Biochemist: The target is a DUF91 domain-containing protein from Cylindrospermopsis: MLFDYLLLSGCLLPNRYSYSENGVKIELQRQSGELILLFHIDDQSNRDCKFRRVLELDNQGMKMCDLIVFYAKDSTRNICFIELKGRDIETAIQQINNTYKYFHAKLNQSNACNLVPEVNTKACIVSRACVPIKPLDSYTSYKELKYNFGKENISISKSSSLDRFLRGLNYEPKGKKNRK

The starting antibody Fv is: VH: DVQLQESGPSLVKPSQTLSLTCSVTGDPITNDFWSWIRKFPGNRLEYMGYVFTAGGAVYNPSLKSRISITRDTSKNQYYLDLNSVTTEDTATYYCANYSGDYWGQGTLVTVSA VL: DIVLTQSPATLSVTPGNSVSLSCRASQSVRLGVHWYQQKSHESPRLLIKYADFLQSGIPSRFSGSGSGTDFTLSINSVETEDFGMYFCQQIDRSPRTFGGGTKLEIK

A model of the two together, with the target as the first chain:
Amino acid sequence: MLFDYLLLSGCLLPNRYSYSENGVKIELQRQSGELILLFHIDDQSNRDCKFRRVLELDNQGMKMCDLIVFYAKDSTRNICFIELKGRDIETAIQQINNTYKYFHAKLNQSNACNLVPEVNTKACIVSRACVPIKPLDSYTSYKELKYNFGKENISISKSSSLDRFLRGLNYEPKGKKNRK
Amino acid sequence: DVQLQESGPSLVKPSQTLSLTCSVTGDPITNDFWSWIRKFPGNRLEYMGYVFTAGGAVYNPSLKSRISITRDTSKNQYYLDLNSVTTEDTATYYCANYSGDYWGQGTLVTVSA
Amino acid sequence: DIVLTQSPATLSVTPGNSVSLSCRASQSVRLGVHWYQQKSHESPRLLIKYADFLQSGIPSRFSGSGSGTDFTLSINSVETEDFGMYFCQQIDRSPRTFGGGTKLEIK
């Protein structure tokens, strides 16, 4: 199982719910009944991280995202591909797209996508500045990101919204709330 | 500037293994995923599968366990092996990258006694 | 497998006129379809990715639209170089599949 490899990979940051890179920080506060596992897959100094080898993302020049977060509560299973960027949103999108491409190919090779309860795949870019220089829809790579994940499973924001995104509490339109 | 070229036999006997090579120039094969696609008489296209790592490939279930797609990064080549062929495997075989931006010229393979 | 049904099978058109080619999927395809052109004795040429993303070097008279199960390739003011076969492809689910094609021919 691909998830088994992720768990055993040495990429897990045990008992860690925060991470910082490129002047950007994420902080997650685990709530009762939640499982949150934070994997740092882009740490070149961590030679014990075997998940990169399983995906063959160890090759020179391979674009890859910083983190994978696994979220579970009750029947909900979310896997989130995360990149922390100071300002280059398009490169972050490309890194997530490439990591997902390898992940998806491995799932298709194993035929696991037909036998496993649906795991919702999400993409998140956490940025110091949330305003792109040009509209996201003008990026070829953003069209690909939308096709890979679905628009509702993509977040490009400051870190304060990541908890809500992982829990499926993406947006509060017109004052409504869908949690508690 | 990426170019693909198929090579291999044009005639294969039934029950034998069809083996084709795709030579890739202009980019290392480690930078992309690489496909085999075939076109039958009558203009029907079939996506056969792709290789994405040294040991990783995804295959069309219709080809079951008859198909193998492998690569050799030192030669910058990838390969198709199709076992136990019949006359129904007569087609033009194409190599292409995963996204479909680059295609080889195609090679006609006839399966005949 | 997702079946892609292209219609019409053959479409005869006078150069200068506009046409639309249909591709219908047997189930919803989130990634949309790619469109290819194939002329006689040539390899397929990618025109459009993801239903509506026109590829570099393809004339602007080509456009794509649609979502879910219904997709359309449009050619405004068909030119003589446009005659040939047109295929749609879905990449949303394994195995990737192609439509049966539409032959665009001179009237």

Structural biologist: Every structure and binding outcome here is predicted rather than measured.

Biochemist: Numbering each chain sequentially, with H: for heavy, L: for light and no prefix for the target, what do H:T53N and H:V58M in CDR-H2 do?

Structural biologist: This mutant ranks far worse than the start. Originally H:Thr53 hydrogen-bonds to Glu56 in a target loop, and H:Val58 rests against helical Asn108 and Gln109. The mutant cannot be placed reliably, so its contacts are unknown. The start remains the working design.

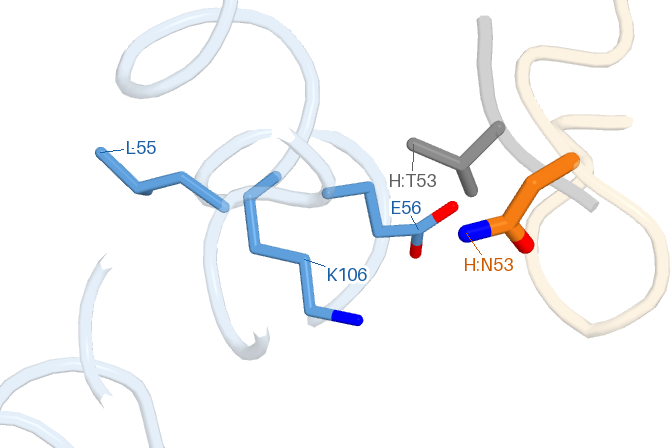
H:T53N near target Glu56 and Lys106, with the old side chain gray, the new one orange and target residues blue. In every panel, a dashed line is a polar contact in that particular model; some don't hold up in repeat predictions, and the text doesn't count them.

Biochemist: What about H:T30G in CDR-H1 with L:F53D in CDR-L2?

Structural biologist: The calculation disfavors them. H:Thr30 only grazes the target, while L:Phe53 lies against Thr140 and Lys143. Glycine may loosen its loop, and aspartate gives up aromatic surface, but without a dependable pose neither explanation can be checked.

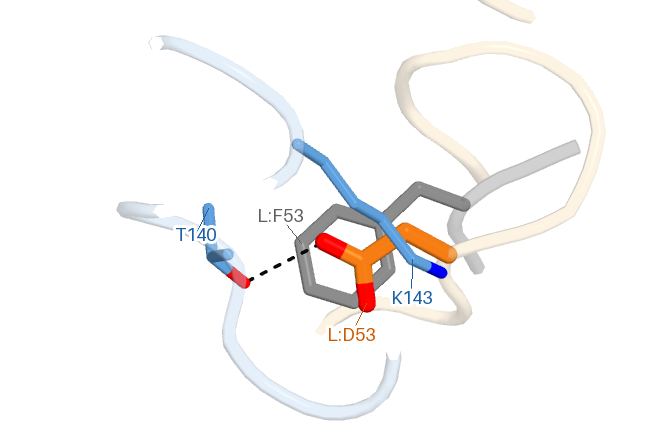
L:F53D beside target Thr140 and Lys143.

Biochemist: And the CDR-H2 neighbors, H:F52Y and H:T53H?

Structural biologist: The predicted effect is strongly negative. H:Phe52 covers Ala105, Lys106 and Gln109 on a target helix, next to the bond between H:Thr53 and Glu56. Both replacements are larger and might crowd this patch, though no trustworthy arrangement emerges to show it.

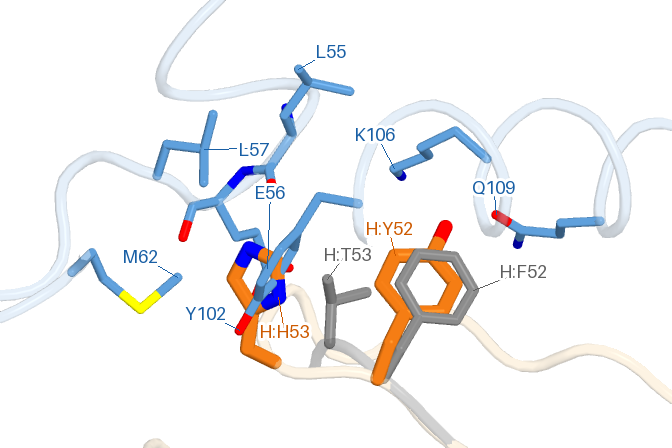
H:F52Y and H:T53H laid onto the earlier pose, near target Glu56, Lys106 and Gln109.

Biochemist: How about H:T30A with L:Y50E in CDR-L2?

Structural biologist: That pair ranks far worse. Alanine trims the peripheral H:Thr30, and glutamate replaces the L:Tyr50 ring that meets target Tyr147. Lost aromatic packing is a plausible cost, but the mutant's placement is uncertain and neither mutation is tested alone.

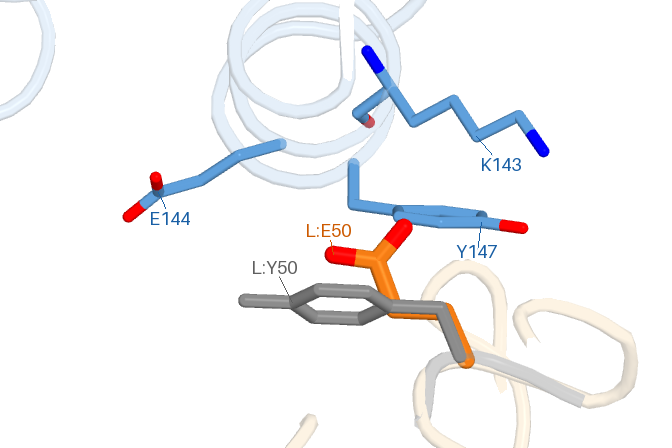
L:Y50E laid onto the earlier pose, near target Lys143, Glu144 and Tyr147.

Biochemist: What happens with H:N31R and H:F33M in CDR-H1?

Structural biologist: They are strongly favored by the calculation, and both enter the working design. H:Asn31 has no stable contact, whereas arginine brushes target Gln60, Met62 and Tyr102. H:Met33 covers Lys101, Tyr102 and Ala105, as phenylalanine does. The pose shifts: H:Tyr50 gains a hydrogen bond to the Ala105 backbone, and H:Phe52 and H:Ala54 settle against Glu56 as H:Thr53 loses its bond there. Flexible methionine may permit a better fit, but the credit belongs to the pair.

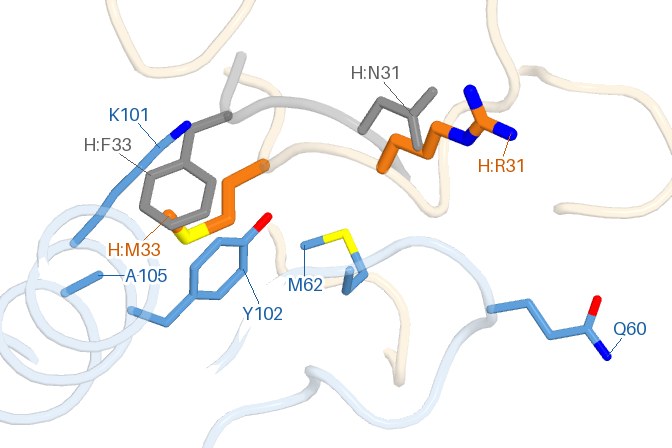
H:F33M and H:N31R with target Gln60, Met62, Lys101, Tyr102 and Ala105.

Biochemist: What if H:T53K is combined with L:F53D?

Structural biologist: The mutant ranks better and becomes the working design. Where threonine only skims the target loop, H:Lys53 forms a salt bridge with Asp58, a hydrogen bond with Asn59, and packing and a backbone hydrogen bond with Glu56. A long, positive side chain suits this acidic stretch. Nearby, H:Thr30 now bonds to Asn59 and H:Arg31 to the Gln60 backbone. L:Asp53 keeps contact with Lys143 but gives up Thr140 and Tyr147. Since L:F53D also appears in a disfavored mutant, lysine seems the likelier contributor, though it is not isolated.

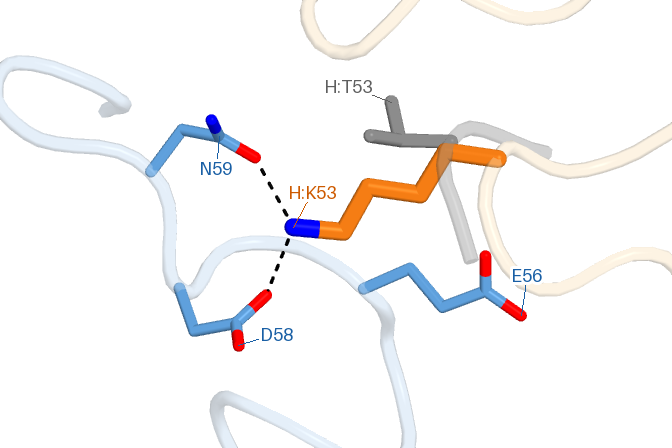
H:T53K beside target Glu56, Asp58 and Asn59.

Biochemist: How does H:V58I fare with L:D52N in CDR-L2?

Structural biologist: The predicted effect is negative. Although larger than valine, H:Ile58 makes only glancing contact with target Asn108 and Gln109, and H:Phe52 slips off Gln109. L:Asn52 retains aspartate's contacts with Tyr147 but loses the backbone hydrogen bond to Lys143. Either the altered shape or the missing charge beside that lysine could matter.

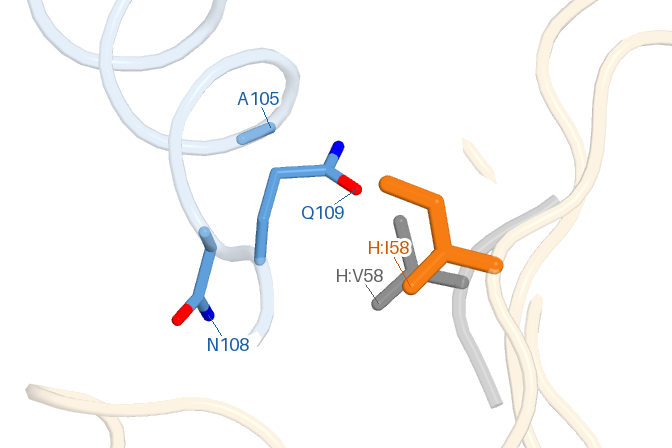
H:V58I near target Ala105, Asn108 and Gln109.

Biochemist: And H:D32Y in CDR-H1 with L:S94G in CDR-L3?

Structural biologist: They are strongly disfavored. H:Asp32 forms a salt bridge with target Lys101, which tyrosine trades for a faint touch on Tyr102. Glycine removes most of the contact between L:Ser94 and Asn108. H:Tyr98 also leaves Lys101, and a new salt bridge from L:Asp53 to Lys143 apparently cannot compensate.

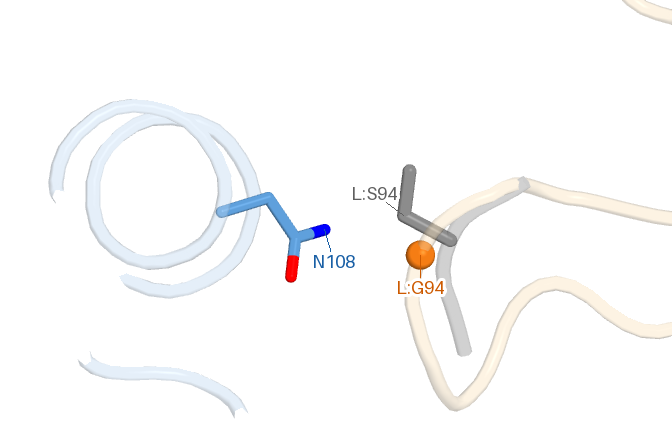
L:S94G beside target Asn108.

Biochemist: What comes of H:T30R with H:Y98K in CDR-H3?

Structural biologist: It ranks far worse than the working design, where H:Thr30 bonds to target Asn59 and H:Tyr98 lies over Lys101 and Ala105. Replacing that ring with a positive charge near Lys101 could cause repulsion, but the mutant has no reliable pose to confirm this.

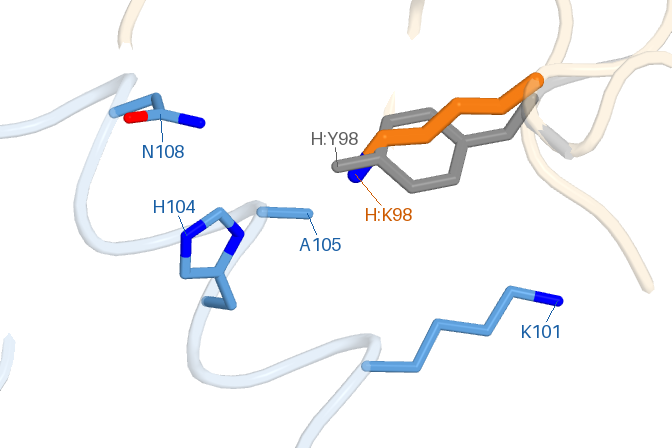
H:Y98K laid onto the earlier pose, near target Lys101, His104, Ala105 and Asn108.

Biochemist: What about H:R31K with L:R30F in CDR-L1?

Structural biologist: The predicted effect is large and negative. H:Lys31 lacks arginine's bond to the target Gln60 backbone. L:Arg30 hydrogen-bonds to Tyr100 and the backbones of Tyr147 and Asn148, whereas phenylalanine merely skirts Tyr147 through Gly150. The pose moves too. Lysine preserves the charge, so arginine's reach and hydrogen-bonding geometry may be what matters at H:31.

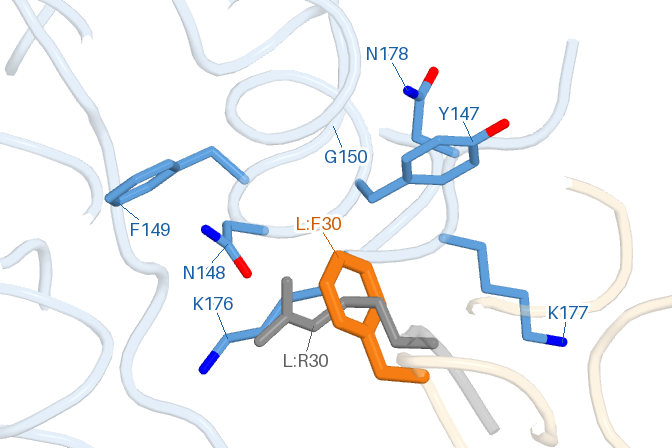
L:R30F near target Tyr147, Asn148, Phe149 and Gly150.

Biochemist: And L:L31E in CDR-L1 with L:S94T?

Structural biologist: The calculation favors them, so both join the working design. Their own contacts do not explain why: L:Leu31 sits against target Asn148, while glutamate only grazes Tyr147, and L:Thr94 touches Asn108 less than serine does. The benefit may be indirect. L:Asp52 gains a salt bridge with Lys143, and L:Arg30 engages Tyr147 more closely while releasing Tyr100 and Asn148.

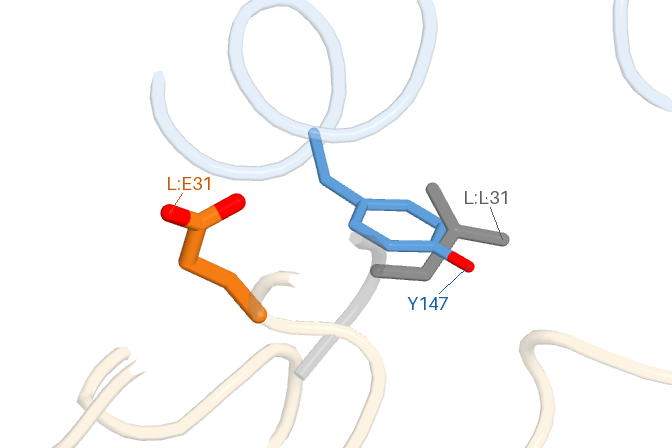
L:L31E beside target Tyr147, with the old binder laid onto the new pose.

Biochemist: What does H:T30I do alongside H:Y50N in CDR-H2?

Structural biologist: This mutant ranks worse. H:Ile30 still meets target Asn59 but has no hydroxyl to make threonine's hydrogen bond. H:Tyr50 both rests on Ala105 and bonds to its backbone, whereas asparagine, probably too short, makes no lasting contact.

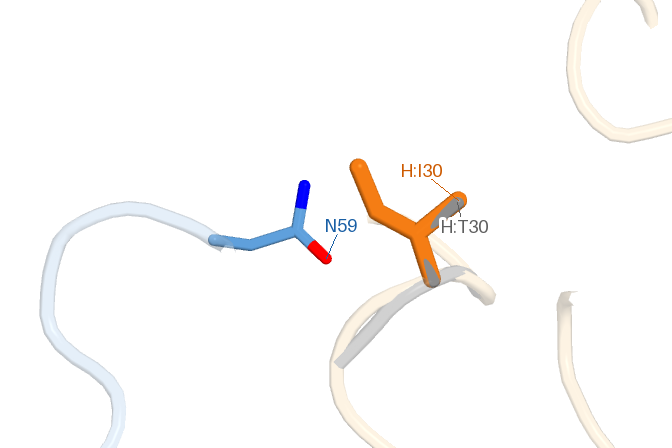
H:T30I beside target Asn59.

Biochemist: How about H:D32I with H:Y50L?

Structural biologist: They are heavily disfavored. H:Asp32 now only brushes target Lys101 and Tyr102, and isoleucine adds packing against Glu56, Met62 and Tyr102. However, H:Leu50 loses tyrosine's hold on Ala105, and the bonds from H:Thr30 to Asn59 and H:Arg31 to Gln60 disappear. The extra hydrophobic contact seems a poor exchange.

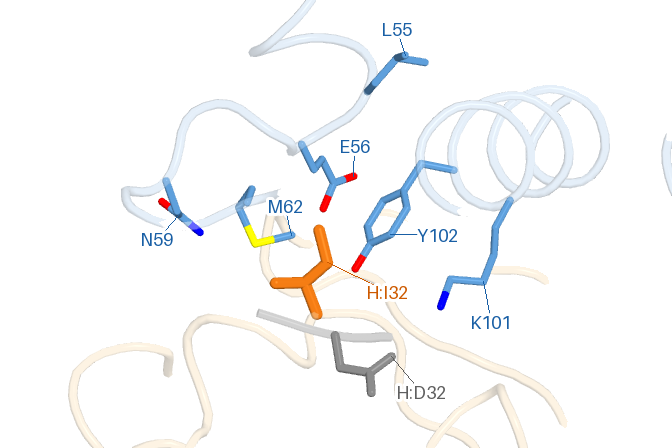
H:D32I near target Glu56, Met62, Lys101 and Tyr102.

Biochemist: And H:D32N with H:V58P?

Structural biologist: Here the predicted effect is negative. H:Asn32 gains a backbone hydrogen bond to target Tyr102, but proline abandons valine's contacts with Asn108 and Gln109. Despite new contacts elsewhere, H:Lys53 loses its links to Asp58 and Asn59, and H:Tyr50 its bond to Ala105. Proline's constrained backbone may be disturbing CDR-H2.

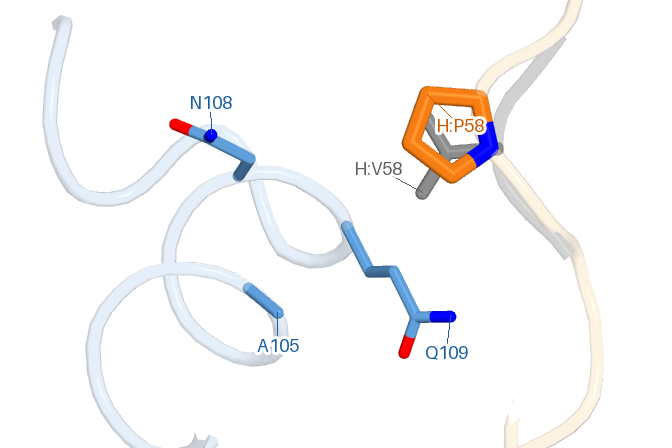
H:V58P near target Ala105, Asn108 and Gln109.

Biochemist: What happens with H:M33F and, in CDR-L1, L:G32I?

Structural biologist: The mutant ranks far worse. Phenylalanine covers the same target residues as H:Met33, and L:Ile32 presses against Tyr147, which glycine hardly reaches. Yet H:Thr30, H:Arg31 and H:Tyr50 lose their hydrogen bonds, and H:Lys53 comes close to the like-charged Lys106. Either bulkier residue could be unsettling the fit.

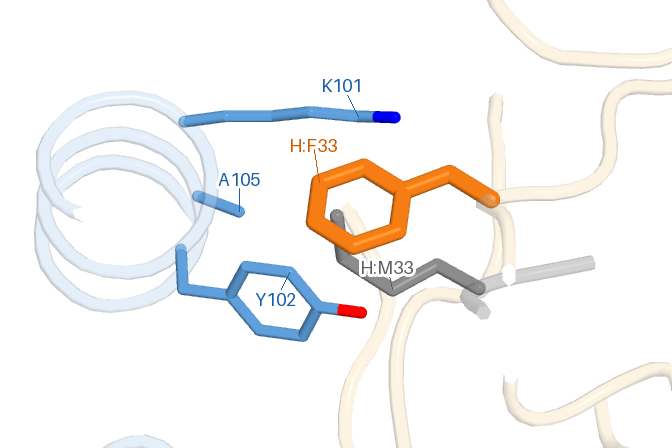
H:M33F beside target Lys101, Tyr102 and Ala105.

Biochemist: Which design comes out best overall?

Structural biologist: The one carrying H:N31R, H:F33M, H:T53K, L:L31E, L:F53D and L:S94T. It ranks far better than the start, and its interface is confidently predicted: VH: DVQLQESGPSLVKPSQTLSLTCSVTGDPITRDMWSWIRKFPGNRLEYMGYVFKAGGAVYNPSLKSRISITRDTSKNQYYLDLNSVTTEDTATYYCANYSGDYWGQGTLVTVSA VL: DIVLTQSPATLSVTPGNSVSLSCRASQSVREGVHWYQQKSHESPRLLIKYADDLQSGIPSRFSGSGSGTDFTLSINSVETEDFGMYFCQQIDRTPRTFGGGTKLEIK

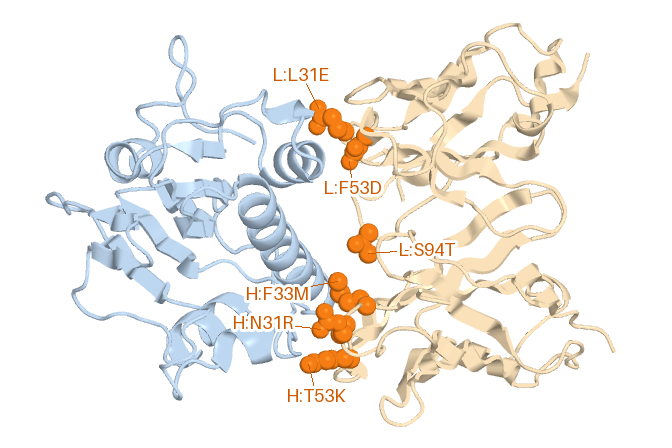
The final complex, with the target pale blue, the binder pale orange and side chains that differ from the start as orange spheres.

Biochemist: So what does this target want from a binder?

Structural biologist: At the target loop from Glu56 to Gln60, the predictions favor positive charge and hydrogen bonding: long H:Lys53 for Asp58, the H:Thr30 hydroxyl for Asn59, and H:Arg31 for the Gln60 backbone.

Along the helix from Lys101 to Gln109, they favor fitted packing from flexible H:Met33, compact H:Val58 and aromatic H:Phe52, H:Tyr98 and H:Tyr50, which also bonds to the backbone. Around Lys143 and Tyr147, they favor acidic L:Asp52, the L:Tyr50 ring and hydrogen-bonding L:Arg30.

They argue against shortening H:Tyr50, putting charges in place of H:Tyr98 or L:Tyr50, adding bulk at H:32, placing proline at H:58, or trading hydrogen bonds for hydrophobic contact. Because the mutations come in pairs, each single-position preference remains an inference.